Mutations in a nanobody against an arrestin-like protein

The target was an arrestin-like N-terminal domain-containing protein from Chloroflexota.

Target sequence: MAGANIEVTLQGGETIGTVKRFAPGDVVRGEVLAVPDGDLKSRRLVARLQWRTEGRGDIDRKVIEEMVLMEGPMQAGMPYQYSFQFTLPNEPWSYAGHYISIVWEVEAAIDIPFGRDPKGSQSFILSPLAEKADIW

Starting nanobody, numbered sequentially rather than by an antibody scheme: EVQLVESGGGQVETGGSLRLSCQASGSIDDLRVAAWFRQRPGKEREFVATILIRKNKPTYGSSVKGRFTISRDNAKSTVYLQMNSLKPEDTAVYYCYAITGFGQSWGQGTQVTVSS

Co-folded model of the target and the binder:
């Protein structure tokens, strides 16, 4: 089963330390770079706008929107680069709590029927308040 | 935007070797990917070799694996393609390609002709 190097890069936003912040309703734009380790037959490269919980207890994951960036055979070593954009919802806001946090991300993946999907992601902050974002 | 300039193309006999060079306008460490593509007569541009810069990990197209080697020299801001055991089927215009943060760049191309 072939793997892949998958990287997600976000454009724009307000840089706070090492992370980007976007407000509700903003359009998050970026690019996915996927470089397969081996040849892949008739696969989908997708980008997902999603959030997940972190902390104690079960991890919840909510996919808000999925975008198919390309579908078809993928060649080993070929650098596949595609743009995406997602309009951010009003909620939930990013949250860094002692027991549970809400973490937003764009995740890119290649669907693999019989194994673990190669994935890459980039987290960001969704918050209307720029000053509050630095608690992350 | 990074600028890429290829050199080292030319005419060579079957079984011979050539080294292509691709000089980048900035540091190699600013690239995410450097790659070589080629366009054979009457064909679409096709993948030859890629190097993931951070991981220093090369990958090759099946038709060139074992014969071609991609590498880089950060001091000279240059990416190389060492081509050994050349065949007439390798005759093509070879293009350097690089991806940075949100941009990509192509070189102008350099002709490689492999004679029988």
């Amino acid at each position: 089963m072939a793997g892949a190097n998958i990287e997600v890069t976000l454009q724009g936003g307000e840089t706070i330390g090492t992370v980007k912040r976007f407000a509700p309703g903003d359009v998050v734009r970026g690019e996915v770079l996927a470089v397969p380790d081996g040849d892949l037959k008739s696969r989908r490269l997708v980008a997902r706008l999603q959030w997940r919980t972190e902390g104690r207890g079960d991890i919840d994951r909510k996919v808000i929107e999925e975008m198919v960036l390309m579908e078809g055979p993928m060649q080993a070593g070929m650098p596949y680069q595609y743009s995406f954009q997602f309009t951010l919802p009003n909620e939930p806001w990013s949250y860094a709590g002692h027991y549970i946090s809400i973490v937003w991300e764009v995740e890119a993946a290649i669907d693999i029927p019989f194994g673990r999907d190669p994935k890459g992601s980039q987290s960001f902050i969704l918050s209307p308040l720029a000053e509050k974002a630095d608690i992350w | 935007e990074v600028q890429l300039v290829e050199s080292g193309g030319g005419q060579v006999e079957t079984g011979g070797s050539l080294r292509l060079s691709c000089q980048a306008s900035g540091s190699i460490d600013d690239l995410r990917v450097a790659a070589w593509f080629r366009q054979r007569p009457g064909k679409e541009r096709e993948f030859v070799a890629t190097i993931l810069i951070r991981k220093n990990k090369p990958t090759y197209g099946s038709s060139v694996k074992g014969r071609f080697t991609i590498s880089r020299d950060n001091a000279k801001s240059t990416v190389y393609l060492q081509m050994n055991s050349l065949k007439p089927e390798d005759t093509a215009v070879y293009y350097c390609y690089a991806i940075t943060g949100f941009g990509q760049s192509w070189g102008q191309g350099t002709q490689v002709t492999v004679s029988s």

All structures described here were predicted by computer, and each outcome was calculated from the modelled interface rather than measured.

1. Gly101Ser and Phe102Gly, both in CDR3, lowered predicted affinity relative to the starting design, which served as the reference. Phe102 had lain against target strand residues Thr9, Gln11 and Glu31, whereas neither new residue held a steady contact. The pose shifted, and binder Ile99 left target Gln81. Loss of the aromatic ring was the likely cause, although it was not tested alone.

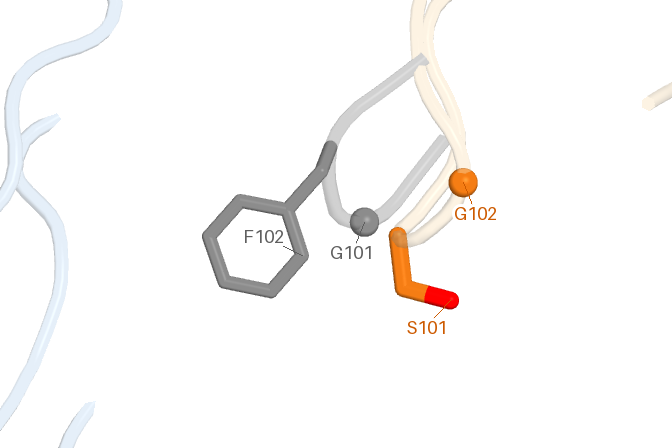
Gly101Ser and Phe102Gly, with the old binder laid onto the new pose; close-ups show old side chains in gray, new ones in orange and target residues in blue, though none is near enough here. These views use one predicted model apiece and draw its polar contacts as dashes; the text goes by what most predictions agree on, which may be fewer bonds.

2. Val33Ile in CDR1 and Leu52Ile in CDR2 were together predicted to be neutral and were not kept. Ile33 retained target Pro79 but lost Leu33, while Ile52 met target Asn5 and Val35 just as leucine had. Both sites appeared to tolerate a small change in aliphatic shape.

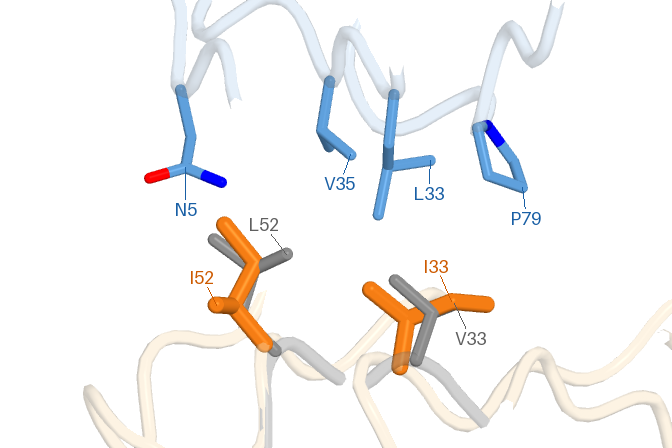
Val33Ile and Leu52Ile beside target Asn5, Leu33, Val35 and Pro79.

3. The CDR2 mutant carrying Thr50Arg and Thr59Tyr ranked far worse. In the reference, Thr50 hydrogen-bonded to the backbone of target Gly77, and Thr59 rested on the same loop at Ala76 and Gly77. The mutant could not be placed reliably, so its contacts were unknown. Arginine may have been too long for a site so close to the target backbone.

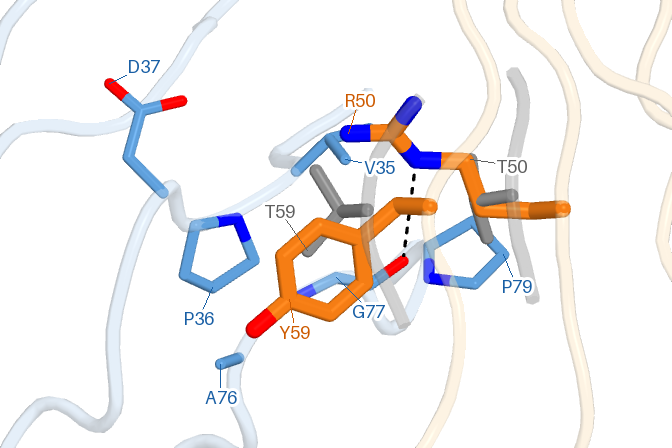
Thr50Arg and Thr59Tyr with target Val35, Asp37, Ala76, Gly77 and Pro79.

4. With Lys55Arg in CDR2 and Gly101Lys in CDR3, the modelled interface deteriorated. Arg55 preserved the hydrogen bond to target Asn5, but Lys101 found no lasting partner where glycine had grazed target Thr9 and Gln81. Packing was also lost between binder Phe37 and target Pro79, and between binder Ile99 and target Gln81, suggesting an indirect cost.

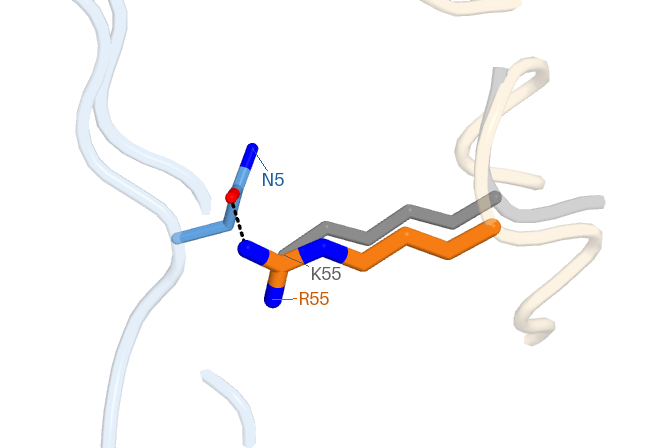
Lys55Arg next to target Asn5.

5. Predicted affinity fell sharply when Thr50Phe and Thr59Ile in CDR2 were combined with Ile99Val and Phe102Val in CDR3. No dependable pose emerged. Phenylalanine lacks the hydroxyl with which Thr50 could bond to target Gly77, and the valines offered less surface where the old residues had covered the target's strands. Any of these changes could have contributed.

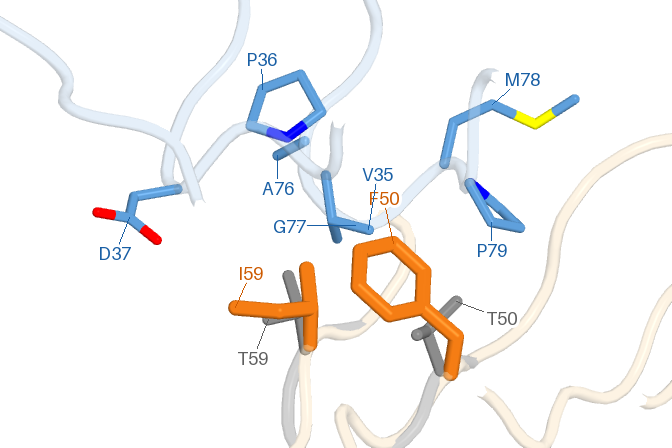
Thr50Phe and Thr59Ile, laid onto the reference pose, with target Val35 to Asp37 and Ala76 to Pro79.

6. Leu52His and Thr59Ala in CDR2, with Ile99Leu and Gly101Phe in CDR3, gave a much poorer predicted binder. The mutations altered side chains that had met target Asn5, Val35, Ala76, Gly77 and Gln81, and put a bulky ring in place of a flexible glycine. The resulting model was too uncertain to show which change mattered.

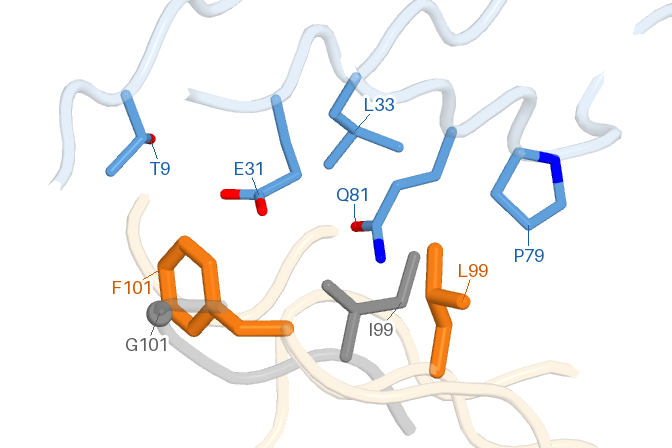
Ile99Leu and Gly101Phe near target Thr9, Glu31, Leu33, Pro79 and Gln81.

7. Arg32Ile and Val33Ile in CDR1, together with Tyr97Lys and Phe102Gly in CDR3, were predicted to be deleterious. Arg32 had formed a salt bridge with target Glu7 and a hydrogen bond to Thr9; isoleucine could make neither and kept only the packing on target Leu33. Lys97 merely brushed target Pro79, on which tyrosine had rested, and Gly102 again lost the ring's contacts. The polar and aromatic losses could not be separated.

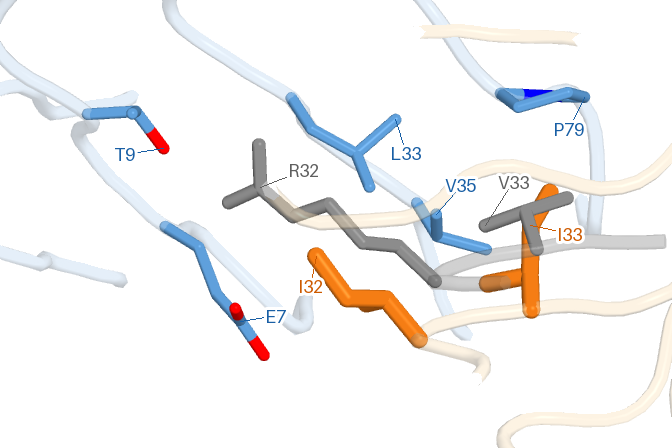
Arg32Ile and Val33Ile with target Glu7, Thr9, Leu33, Val35 and Pro79.

8. With Thr59Trp in CDR2 and Gln104Arg in CDR3, predicted affinity rose, and this mutant became the reference. Trp59 gave up target Ala76 but kept Gly77, reached Val35 and hydrogen-bonded to Asp37, as suits a broad ring bearing an NH donor. The longer Arg104 hydrogen-bonded to target Gln81, which glutamine had only skimmed. These gains apparently outweighed the lost packing of binder Thr50 and Leu52 on target Gly77 and Val35, respectively.

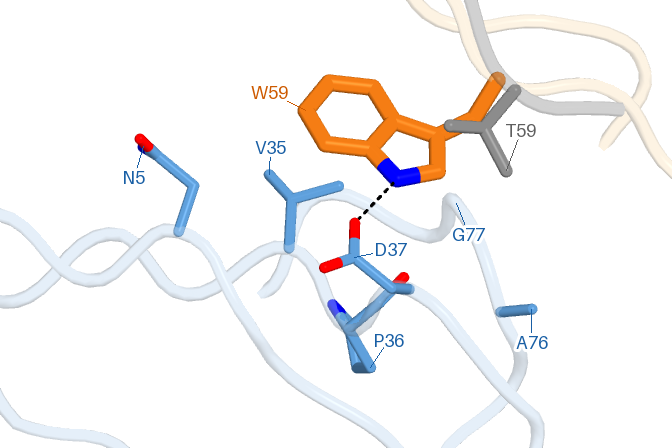
Thr59Trp among target Asn5, Val35, Pro36, Asp37, Ala76 and Gly77.

9. Thr50Trp and Leu52Ile, both in CDR2, were predicted to be strongly deleterious. Thr50 had bonded to target Gly77 and Leu52 had touched target Asn5, but the mutant had no trustworthy pose. Because Leu52Ile had been tolerated in mutant 2, suspicion fell on the tryptophan, which probably could not fit against the target loop.

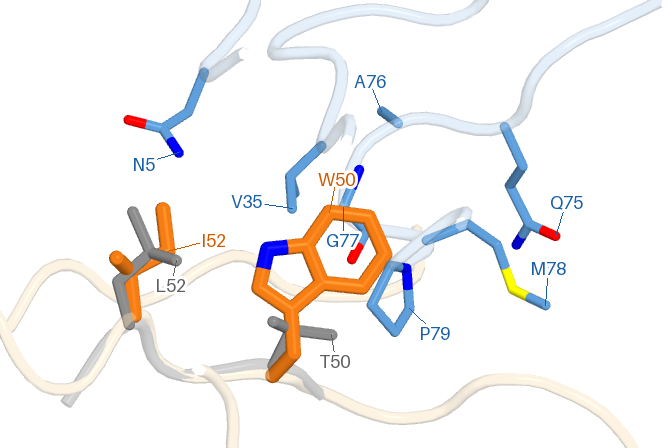
Thr50Trp and Leu52Ile, laid onto the reference pose, with target Asn5, Val35 and Gln75 to Pro79.

10. The pairing of Lys55Gln in CDR2 with Tyr97Ala in CDR3 ranked worse. Gln55 lost the hydrogen bond to target Asn5, and alanine was too short to replace tyrosine on target Pro79. Binder Arg104 moved its hydrogen bond from target Gln81 to the Pro79 backbone, while the backbone of binder Thr100 took up Gln81. Aromatic rings pack well on proline, so the missing tyrosine plausibly contributed.

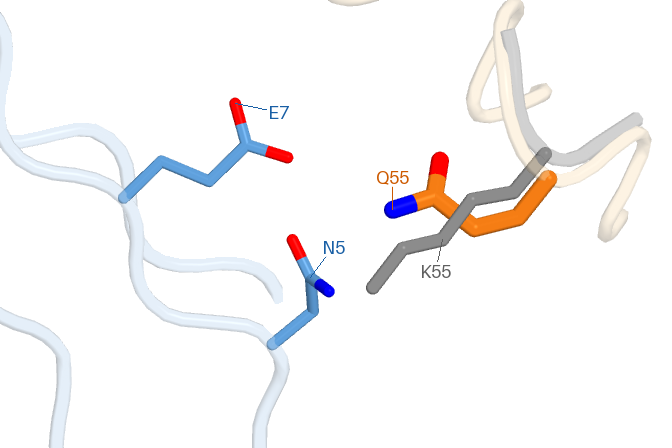
Lys55Gln near target Asn5 and Glu7.

11. Phe102Tyr and Gly103His in CDR3 left predicted affinity about level, and the reference stood. In that reference, Phe102 covered target Thr9, Leu10 and Gln11; tyrosine kept Thr9 and Gln11, while His103 made no persistent contact. The added polar groups seemed to find nothing useful on this strand surface.

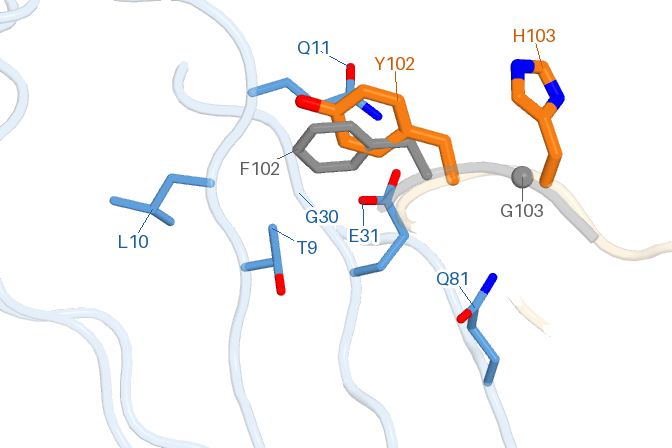
Phe102Tyr and Gly103His with target Thr9 to Gln11, Gly30, Glu31 and Gln81.

12. The modelled interface deteriorated greatly with Thr50Asp in CDR2 and Gly103Leu in CDR3. Asp50 lost the hydrogen bond to target Gly77, and binder Trp59 lost its hold on target Val35 and Asp37, touching Ala76 instead. Leu103 had no steady partner. A likely explanation was the cost of placing a carboxylate beside target Val35, Gly77 and Pro79, none of which could balance its charge.

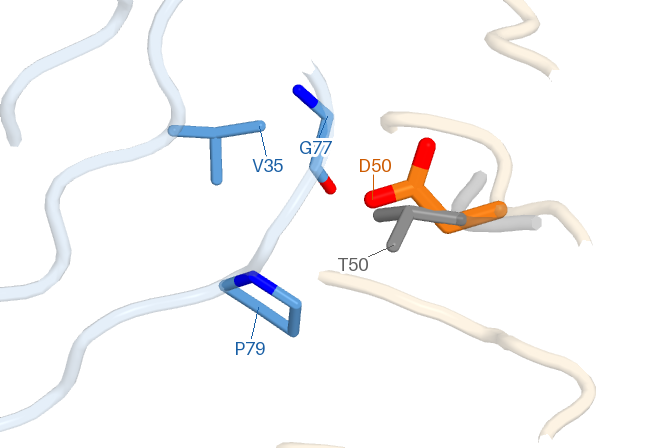
Thr50Asp with target Val35, Gly77 and Pro79.

13. Leu52Gln in CDR2 and Gly103Ala in CDR3 produced a poorer predicted binder. Gln52 turned packing on target Asn5 into a hydrogen bond and reached Val35, while Ala103, like glycine, scarcely met target Gln81. However, binder Lys55 lost its bond to Asn5, and binder Trp59 lost target Val35 and Asp37. The glutamine appeared to gain its contacts at its neighbours' expense.

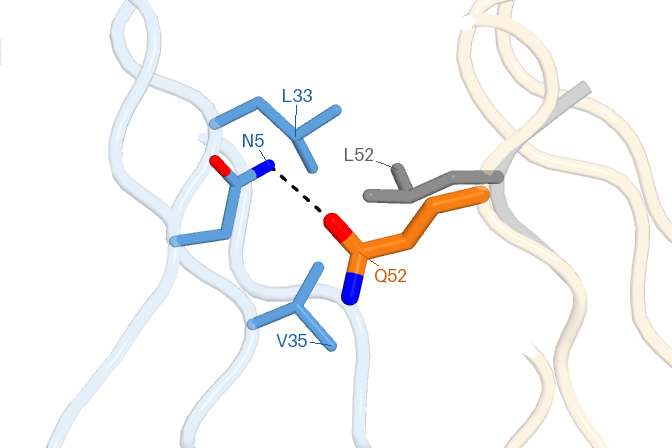
Leu52Gln beside target Asn5, Leu33 and Val35.

14. A mutant with Ala35Thr in CDR1, Trp59Phe in CDR2, and Gly101Leu and Phe102Tyr in CDR3 ranked about the same and was not adopted. Phe59 covered target Val35, Asp37 and Gly77 without the hydrogen bond, hinting that an aromatic face could suffice. Neither Leu101 nor Tyr102 engaged the target steadily, and binder Arg104 lost its bond to target Gln81. New packing, including that of binder Thr35 on target Pro79, may have compensated.

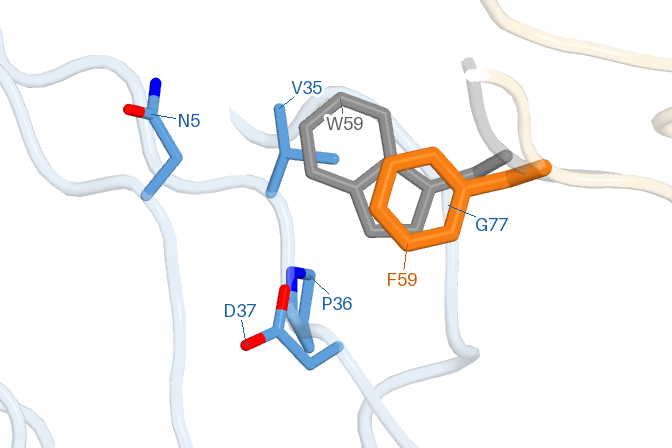
Trp59Phe with target Asn5, Val35, Pro36, Asp37 and Gly77.

15. Arg32Leu in CDR1 and Ile99Val in CDR3, combined with the reversions Trp59Thr and Arg104Gln, were predicted to be neutral and were not retained. The salt bridge to target Glu7 disappeared, as did the hydrogen bonds to target Thr9, Asp37 and Gln81. In exchange, Leu32 and Val99 both settled on target Leu33, and binder Leu52 regained target Val35. Nonpolar packing may thus have offset the lost polar bonds.

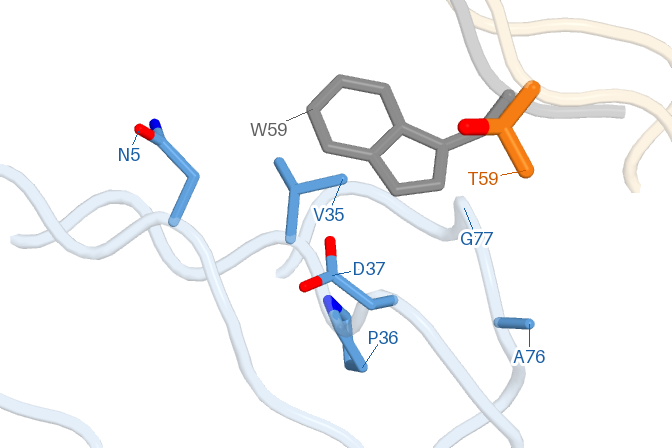
Trp59Thr with target Asn5, Val35, Pro36, Asp37, Ala76 and Gly77.

16. Thr100Glu and Gly101Pro in CDR3 were predicted to be beneficial, and both passed into the reference. The contacts explained little: Glu100 only grazed target Gln81, and Pro101 lightly touched target Thr9, Glu31 and Gln81, much as before. Binder Arg32 gained packing on target Leu33. Proline may have stiffened the loop in a useful shape, but its effect was not isolated.

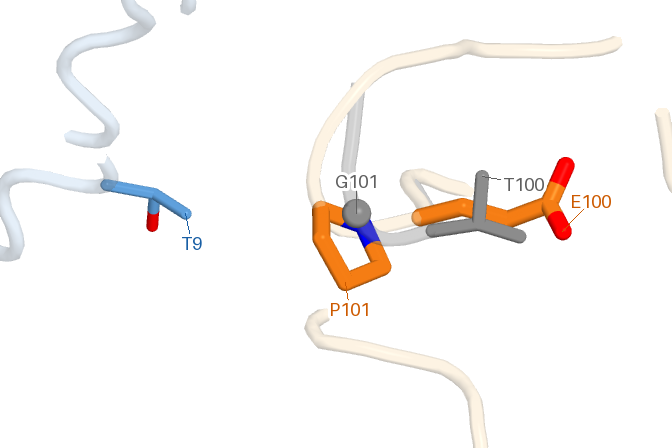
Thr100Glu and Gly101Pro near target Thr9.

17. With Ile28Leu in CDR1, Lys55Ser and Pro58Lys in CDR2, and Gly103Leu in CDR3, the modelled interface improved, and all were kept. None of the new side chains made a firm target contact. Binder Lys57 took over the hydrogen bond to target Asn5 from Lys55, and binder Phe102 added packing on target Gly30 and a backbone hydrogen bond to Glu31. Binder Arg32 and Phe37 lost target Leu33 and Pro79, respectively. The benefit seemed indirect, perhaps arising from better seating of the loops.

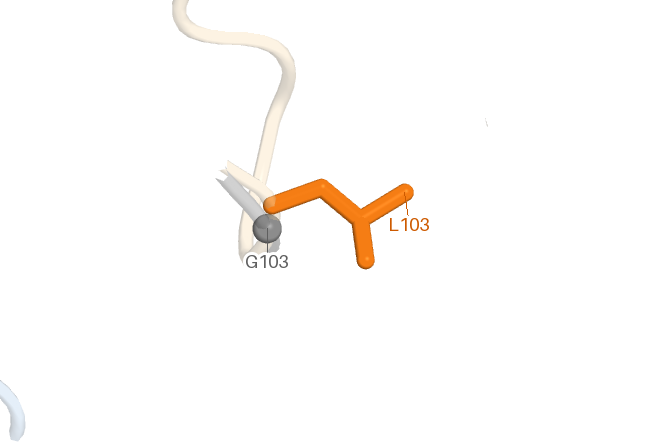
Gly103Leu, with no target residue close enough to be drawn.

Mutant 17 was the best design overall, ranking far better than the start, and its interface was predicted with confidence. It carried Ile28Leu, Lys55Ser, Pro58Lys, Thr59Trp, Thr100Glu, Gly101Pro, Gly103Leu and Gln104Arg.

Final sequence: EVQLVESGGGQVETGGSLRLSCQASGSLDDLRVAAWFRQRPGKEREFVATILIRSNKKWYGSSVKGRFTISRDNAKSTVYLQMNSLKPEDTAVYYCYAIEPFLRSWGQGTQVTVSS

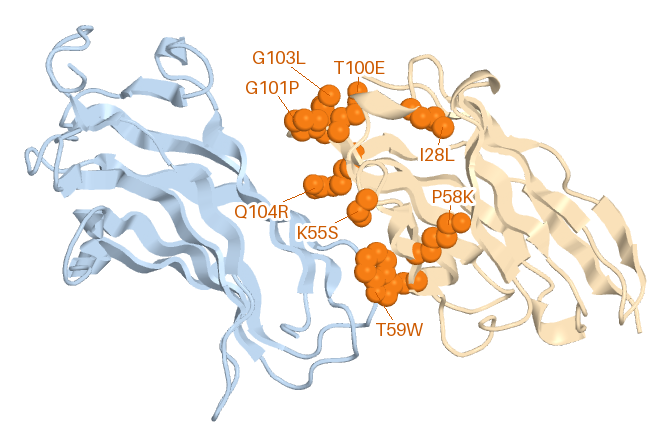
The final complex, with the target pale blue, the binder pale orange and side chains that differ from the start as orange spheres.

The predictions favored a binder that fitted closely around the target loop from Gln75 to Pro79 and laid aromatic rings on the adjoining strands. On the binder, framework Phe37 and Phe47 met target Met78, while Val33, Tyr97 and Ile99 gathered around target Pro79. Binder position 50 appeared to need the small, hydrogen-bonding threonine: every mutant with a bulky or charged replacement ranked far worse, although each carried other mutations.

Along the strands, the models favored aromatic residues at binder position 59, over target Val35, and position 102, over target Thr9 to Gln11, with an aliphatic residue at binder position 52. Binder Arg32, Lys57 and Arg104 supplied polar links to target Glu7, Asn5 and Gln81, respectively, though the arginines seemed replaceable when packing grew elsewhere. Changes with little direct contact, including binder Pro101, also accompanied gains. Besides replacing Thr50, the combined mutants argued against stripping the ring from binder Tyr97 or Phe102, and against adding a hydrogen bond that displaces a neighbour's contacts.